# Side-chain replacements in a minibinder against CopC

The target is the bacterial copper resistance protein CopC.

Target sequence: MDIKHLVAATAALLSVSSFTATAADVAPPSAKAVRGASTYVEVENEPPPRLFVDAPLPEGLAIGVVWIQYRVENLRIVPVFGAGATKVSPRVGHLHITVDNLPWWWADASDNNTIDIAGLPAGEHTVRIELVNPNHKIYATRYVKFNLPVALQHEFHDKEHAHQ

Starting minibinder: MYRLRIKLIFRKEGPVALYHNVFAPTEEDAEHYIRYKEKAAEILRANGYEVELSIEVEDLTNYL

Modelled complex:
């Protein structure tokens, strides 16, 4: 066994043990640490907003729906728009969603952790997800590429469908 | 700008309610989004779910 792997594993365990050994490590993280700053208190020098998206859930693709999980850091997703809101602290904004470079899109301010899209034809697709300020300036862009399988309708009556 | 409030309830035992708050720049964009949601409901029903889909559309053009 490689000593290098053993040392790396030991170092990781020591780091975890160090945090676990203190009484503070048994307490759950604060609301501020998990959910971010209060809307009532201005935050100076806010770190850049970040967007993270996952590949679509295989469970959805198997039935022809697209479920893309996402999360955001350093920005609250809320339905607030306009140039006057660009200076709100803590930072606010929303998502823009575009499918396959089609000319239509929507703003999503639901903050539901999952974008859902359905009714796309079988084949290759791309979803563009943009994290934007309230006046639509882009902070981050993510592309999610996936394949939708051919419809799995295996009914014996395909002749009836084809000739009707 | 058009605001779309979507309520999607599905499941066989006890409902799961998802609420969406979505905005489309034009009526055409809104219509395409609505079709995506209608297709989602259709696919879920085909896969054994009892589904209710409610969509409320508000024209915000004169307020923004």
């Amino acid at each position: 066994m490689d000593i290098k792997h053993l040392v790396a594993a030991t170092a990781a365990l020591l780091s975890v043990s160090s945090f676990t050994a203190t009484a503070a490590d048994v307490a759950p993280p604060s609301a501020k640490a998990v959910r971010g700053a209060s809307t009532y208190v201005e935050v100076e020098n806010e770190p850049p907003p970040r967007l993270f998206v996952d590949a679509p859930l295989p469970e959805g693709l198997a039935i022809g729906v697209v479920w893309i999980q996402y999360r955001v850091e350093n920005l609250r997703i809320v339905p607030v728009f306009g140039a006057g809101a660009t200076k709100v602290s803590p930072r606010v904004g929303h998502l823009h969603i575009t499918v396959d470079n089609l000319p239509w899109w929507w703003a999503d301010a639901s903050d539901n952790n999952t974008i859902d899209i359905a009714g796309l034809p079988a084949g290759e697709h791309t979803v563009r997800i943009e994290l934007v300020n309230p006046n639509h300036k882009i902070y981050a862009t993510r592309y999610v590429k996936f394949n939708l399988p051919v419809a799995l309708q295996h009914e014996f009556h395909d002749k009836e469908h084809a000739h009707q | 700008m058009y605001r779309l409030r979507i309520k999607l309830i599905f499941r066989k035992e006890g409902p799961v309610a998802l609420y969406h708050n979505v905005f489309a720049p034009t009526e055409e964009d809104a219509e395409h989004y609505i079709r995506y949601k209608e297709k989602a409901a259709e696919i879920l029903r085909a896969n054994g779910y009892e589904v209710e889909l409610s969509i409320e559309v508000e024209d915000l053009t004169n307020y923004l």

Every structure and binding outcome here is a computational prediction, not a measurement.

Step 1. The binder takes threonine in place of Val22, on its second strand, and glutamate in place of Lys37, on its helix. Predicted binding is much weaker, and no reliable complex emerges. Val22 rests against the target's Trp106 and Asp108, while Lys37 forms a salt bridge with its Asp116. One replacement makes a packing residue more polar and the other reverses a charge, but their effects cannot be separated. The starting design remains the parent sequence.

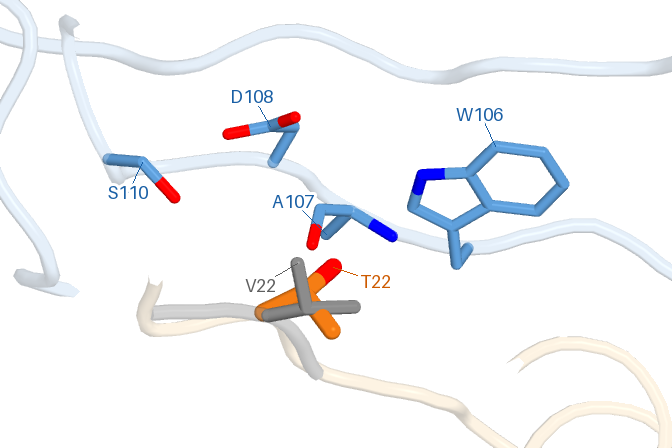
Threonine in place of Val22, with the variant laid onto the earlier pose near target Trp106, Ala107, Asp108 and Ser110 (old side chain gray, new orange, target blue). In every panel, a dashed line is a polar contact in that particular model; only those that persist from model to model count as bonds in the text.

Step 2. With arginine in place of His32 and threonine in place of Leu44, both helical, the modelled interaction gets far weaker. His32 lies against target Trp104 and Leu44 grazes target Trp67. The variant has no trustworthy placement, so its contacts cannot explain the loss, and neither replacement is kept.

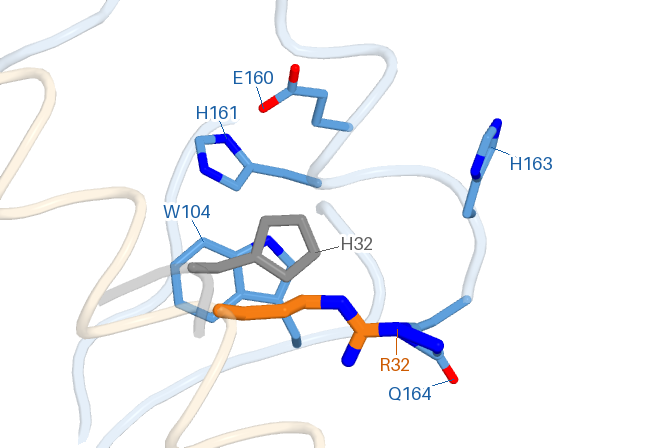
Arginine in place of His32, with target Trp104, Glu160, His161, His163 and Gln164.

Step 3. Aspartate in place of Asn21 on the second strand, with leucine in place of Ile43 on the helix, is predicted to be advantageous. Residue 21 keeps its main-chain hydrogen bonds to target Ala109 and Ser110, as suits a side chain of nearly the same shape. Residue 43 still packs against target Val65 but exchanges Ile63 for Gly64. These small differences do not reveal which replacement helps. Both enter the parent sequence.

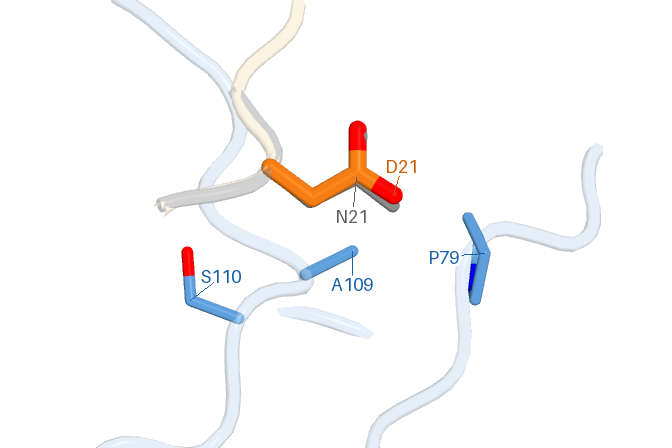
Aspartate in place of Asn21, with target Pro79, Ala109 and Ser110.

Step 4. Threonine goes in place of Ile6 on the first strand and aspartate in place of His20 on the second. Predicted binding is stronger. Residue 6 has no lasting contact with CopC in either form, and Asp20 hydrogen-bonds to target Asn112 just as the histidine does. The contacts leave the gain unexplained, and both replacements are carried forward.

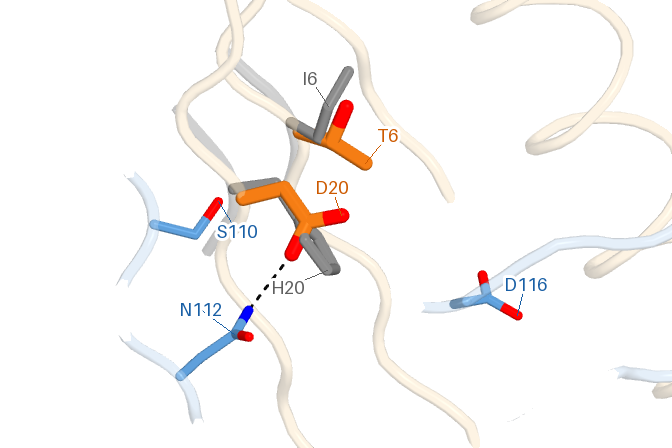
Aspartate in place of His20 and threonine in place of Ile6, with target Ser110, Asn112 and Asp116.

Step 5. Isoleucine in place of Leu4, glutamate in place of Tyr19 and isoleucine in place of Leu43 are together predicted to be tolerated, with no real gain. Residue 4, on the first strand, stays clear of the interface. Residue 19, on the second, keeps its backbone hydrogen bond to target Asn112, and Ile43 returns to target Ile63 and Val65. Binder Asp20 gains a hydrogen bond to target Ser110 but also nears the like-charged Asp116. The parent sequence stands.

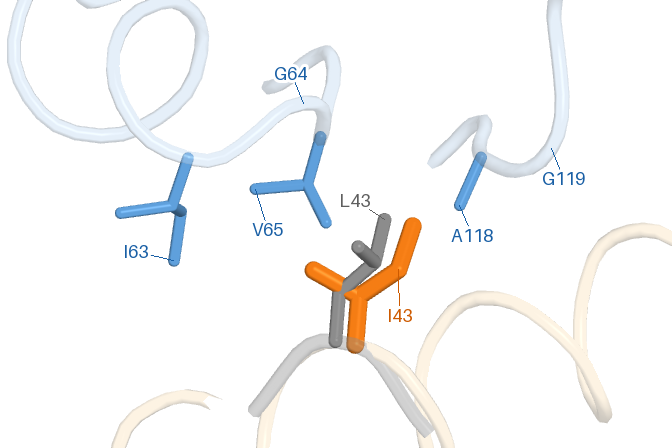
Isoleucine in place of Leu43, with target Ile63, Gly64, Val65, Ala118 and Gly119.

Step 6. The helix receives methionine in place of Ala40 and glycine in place of Leu43, and predicted binding becomes much weaker. Where alanine only brushes CopC, methionine packs against its Val65, Trp67 and residues 116 to 118. Glycine, however, gives up the leucine's contacts with target Gly64 and Val65, and it tends to destabilize helices. The binder shifts, and its Tyr36 loses a hydrogen bond to target Trp104. Crowding at 40 or the missing side chain at 43 could be responsible, and both are discarded.

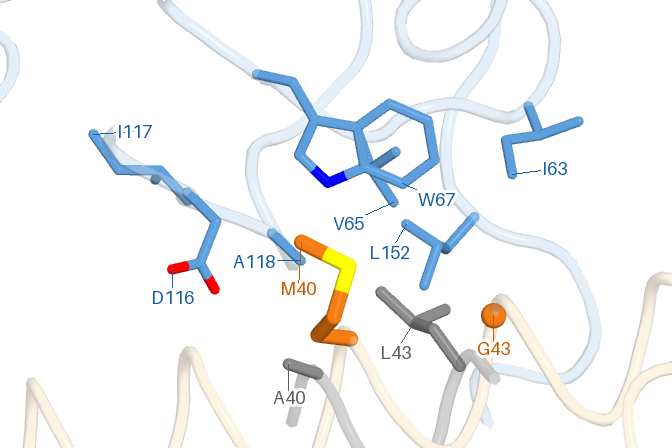
Methionine in place of Ala40 and glycine in place of Leu43, with target Ile63, Val65, Trp67, Asp116, Ile117, Ala118 and Leu152.

Step 7. Threonine in place of His32 and methionine in place of Leu44 make the modelled interaction weaker. Residue 32 still meets target Trp104, while residue 44 moves from target Ile63, its partner in the current parent sequence, to Trp67. Binder Tyr36 again loses its hydrogen bond. The helix may sit less comfortably, though neither replacement can be singled out, and neither is retained.

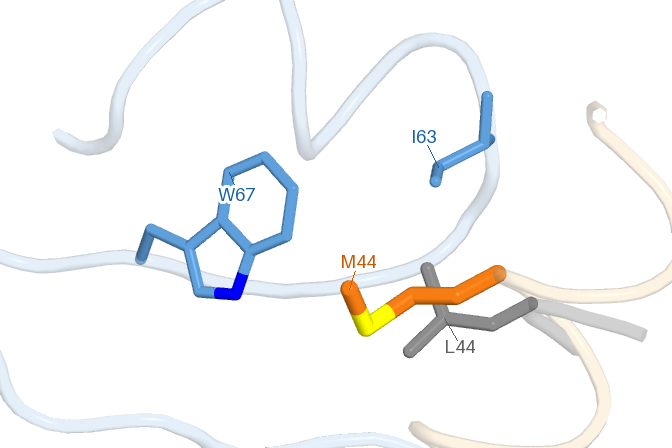
Methionine in place of Leu44, with target Ile63 and Trp67.

Step 8. Histidine in place of Asp21, combined with glutamate in place of Lys37, is predicted to be severely damaging. The binder adopts a different pose, with the backbone of residue 21 paired to target Ala107 instead of Ala109 and Ser110, and the salt bridge to target Asp116 gone. This suggests that the strand pairing has slipped out of register. The parent sequence is unchanged.

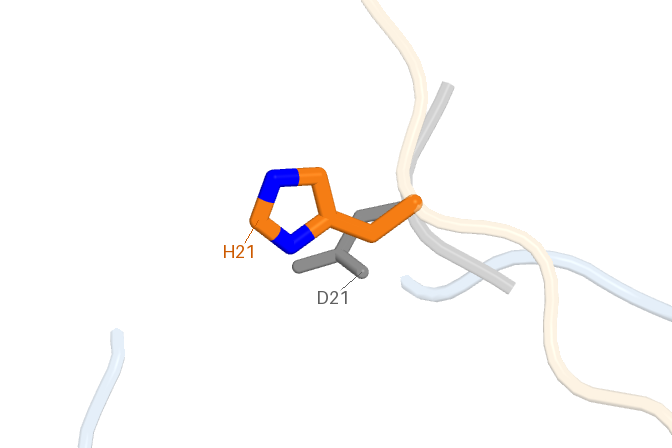
Histidine in place of Asp21, with the old binder laid onto the new pose and no target residue close enough to draw.

Step 9. Methionine is put in place of Phe23 on the second strand and leucine in place of Asp29 on the helix. The modelled interaction gets much weaker. Met23 preserves the main-chain bond to target Ala107 and reaches Phe81, but misses Pro79, against which a flat ring probably fits better. Leu29 still touches target Trp104 but lacks the aspartate's hydrogen bond to the Trp105 backbone, and the bond from binder Tyr36 also disappears. Both replacements are dropped.

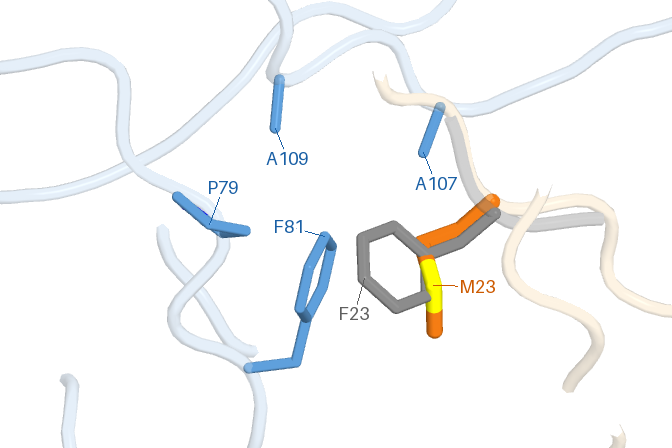
Methionine in place of Phe23, with target Pro79, Phe81, Ala107 and Ala109.

Step 10. With alanine in place of Leu8, tyrosine in place of Leu43 and threonine in place of Leu44, predicted binding is far weaker. Leu8, on the first strand, only skims target Asp116, but the two helical leucines cover target Ile63, Gly64 and Val65. None of the new residues holds a contact, and the binder shifts. That patch seems to prefer medium aliphatic side chains, although shortening residue 8 might also loosen the binder's fold. The variant is set aside.

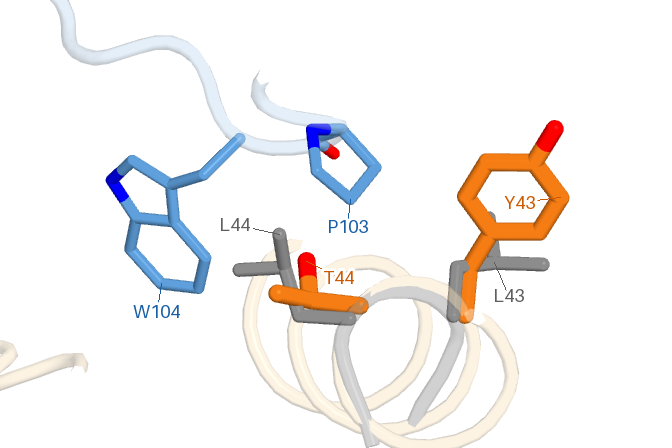
Tyrosine in place of Leu43 and threonine in place of Leu44, with the old binder laid onto the new pose and target Pro103 and Trp104 drawn.

Step 11. Proline in place of His32 and leucine in place of Ala40 leave predicted binding about the same. Proline maintains the contact with target Trp104, and leucine packs more fully than alanine against target Val65 and Asp116. Binder Tyr36 loses its hydrogen bond here too, so that loss alone is unlikely to explain the earlier declines. The parent sequence stays.

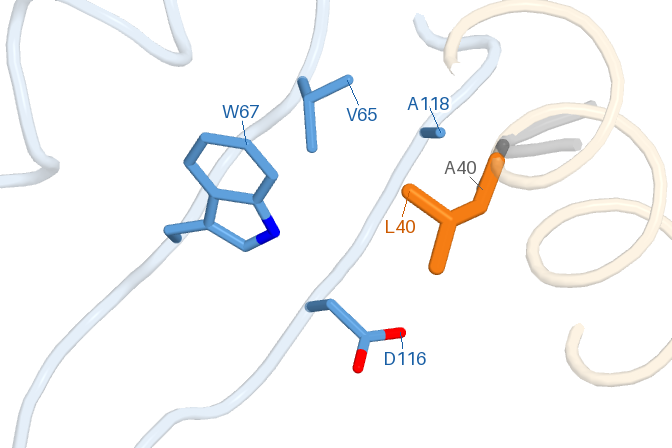
Leucine in place of Ala40, with target Val65, Trp67, Asp116 and Ala118.

Step 12. The binder takes valine in place of Phe23, leucine in place of Tyr36 and phenylalanine in place of Glu42, a combination predicted to be very damaging. Like methionine, Val23 keeps target Phe81 but loses Pro79. Tyr36 reaches from the helix to target Val99, Trp106, Ile117 and Leu120, whereas leucine meets only Trp104 and Trp106. The pose shifts, and a new contact between helical Phe42 and target Phe156 apparently cannot make up for two lost rings. Nothing is kept.

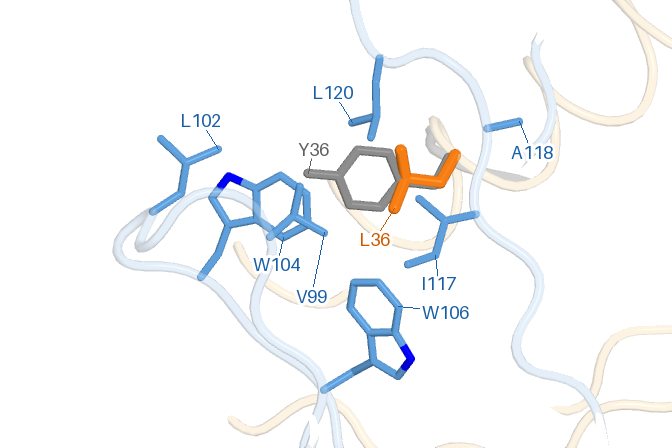
Leucine in place of Tyr36, with target Val99, Leu102, Trp104, Trp106, Ile117, Ala118 and Leu120.

Step 13. Predicted binding is weaker with isoleucine in place of Tyr33 and phenylalanine in place of Tyr36. Ile33 still packs from the helix onto target Trp106. Phe36 retains most of the hydrophobic contacts, but loses target Val99 and has no hydroxyl to offer Trp104. Binder Asp20 and Asp29 also lose their hydrogen bonds. The milder decline than in step 12 is consistent with a ring mattering at 36, though the accompanying replacements differ. Both tyrosines stay.

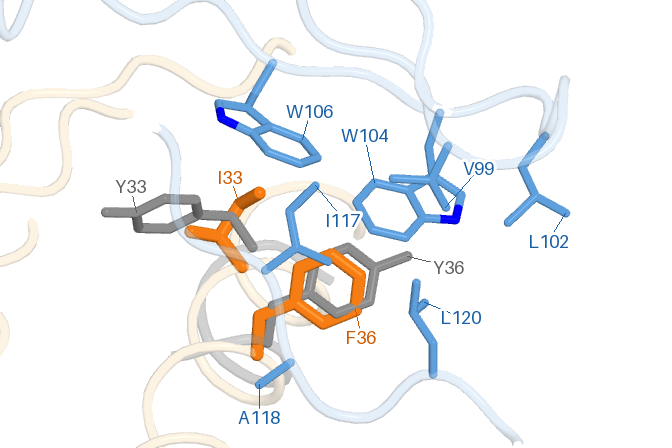
Phenylalanine in place of Tyr36 and isoleucine in place of Tyr33, with target Val99, Leu102, Trp104, Trp106, Ile117, Ala118 and Leu120.

Step 14. Arginine in place of Asp21 and lysine in place of helical Glu28 make the modelled interaction much weaker. Arg21 keeps the strand's hydrogen bonds and adds packing against target Pro79, while Lys28 makes fuller contact with target Trp104. Nothing in these contacts accounts for the loss, although the double charge reversal may contribute. The parent sequence is retained.

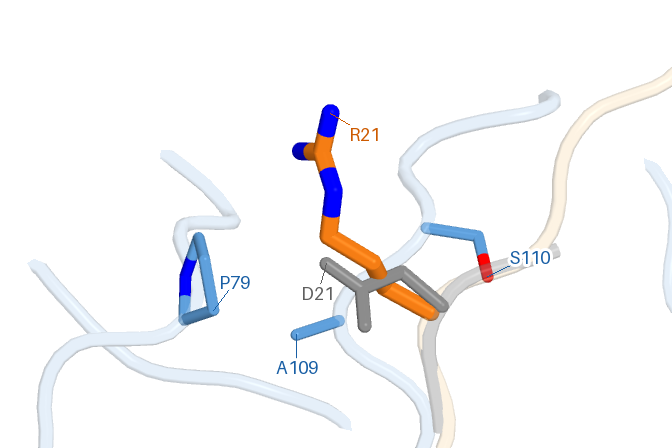
Arginine in place of Asp21, with target Pro79, Ala109 and Ser110.

Step 15. Glycine in place of Ala24 on the second strand, with glutamate in place of Lys37, is predicted to be tolerated. Residue 24 makes only glancing contact in either form. Glu37 trades the salt bridge for a like-charge approach to target Asp116, while the binder shifts and its Met1 settles on target Phe81. The bridge therefore looks dispensable, which points toward the replacements at 22 and 21 in steps 1 and 8. With no gain, the parent sequence stands.

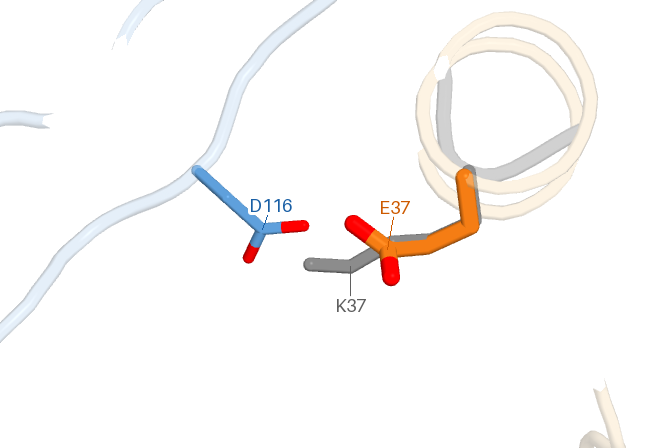
Glutamate in place of Lys37, with target Asp116.

Step 16. With methionine in place of Ala24 and lysine in place of Asp29, the modelled interaction gets weaker. Met24 gains packing against target Trp106, but Lys29 loses the hydrogen bond to the target's Trp105 backbone. Binder Pro25 also leaves Trp105, Tyr36 trades target Val99 for Trp104 packing, and Asp20 lets go of target Asn112. The longer side chains may disturb the fit around the tryptophans, and neither is adopted.

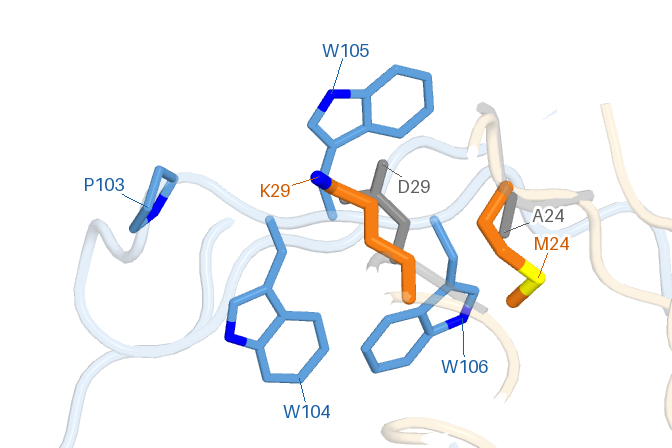
Lysine in place of Asp29 and methionine in place of Ala24, with target Pro103, Trp104, Trp105 and Trp106.

Step 17. Glutamate in place of Pro15, glutamate in place of Tyr19 and asparagine in place of His32 give stronger predicted binding. Residue 15, on the second strand, stays away from CopC, Glu19 keeps the backbone bond to target Asn112, and Asn32 still packs on target Trp104. Nearby, binder Leu18 now meets target Asp116, and Asp20 both packs against and hydrogen-bonds to target Ser110. A better-seated strand may explain the gain, though no single replacement can be credited. All three are kept.

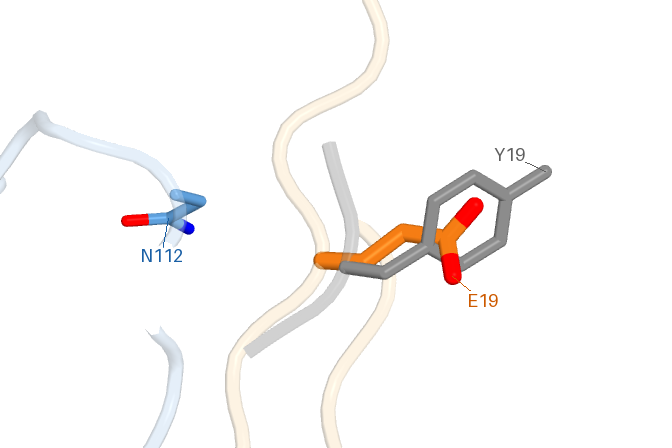
Glutamate in place of Tyr19, with target Asn112.

This last variant is the best of the run, with a confidently modelled interface and much stronger predicted binding than the starting design. It carries Thr6, Glu15, Glu19, Asp20, Asp21, Asn32 and Leu43.

Final sequence: MYRLRTKLIFRKEGEVALEDDVFAPTEEDAENYIRYKEKAAELLRANGYEVELSIEVEDLTNYL

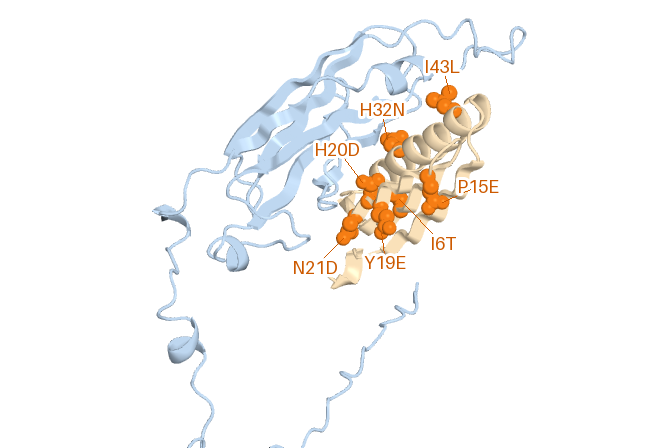
The whole final complex, with the target pale blue, the binder pale orange and the side chains that differ from the start as orange spheres.

The predictions favor a binder that pairs a strand with CopC and lays a helix across the adjoining hydrophobic surface, although every lesson here comes from replacements made in combination. Binder residues 19 to 23 supply backbone hydrogen bonds to target Ala107, Ala109, Ser110 and Asn112. Acidic side chains suit 19 to 21, even with Asp20 close to target Asp108 and Asp116. Valine at 22 rests on target Trp106, and phenylalanine at 23 spans Pro79 and Phe81.

On the helix, the models favor tyrosine at 33 against target Trp106 and at 36 among Val99, Trp106, Ile117 and Leu120. They also favor aspartate at 29 beside target Trp104, leucine or isoleucine at 43 over Val65, and leucine at 44. Position 32 accepts several residues, and the Lys37 salt bridge appears optional. The predictions argue against large or basic side chains at 21, threonine at 22 or 44, losing the rings at 23 and 36, and glycine or tyrosine at 43.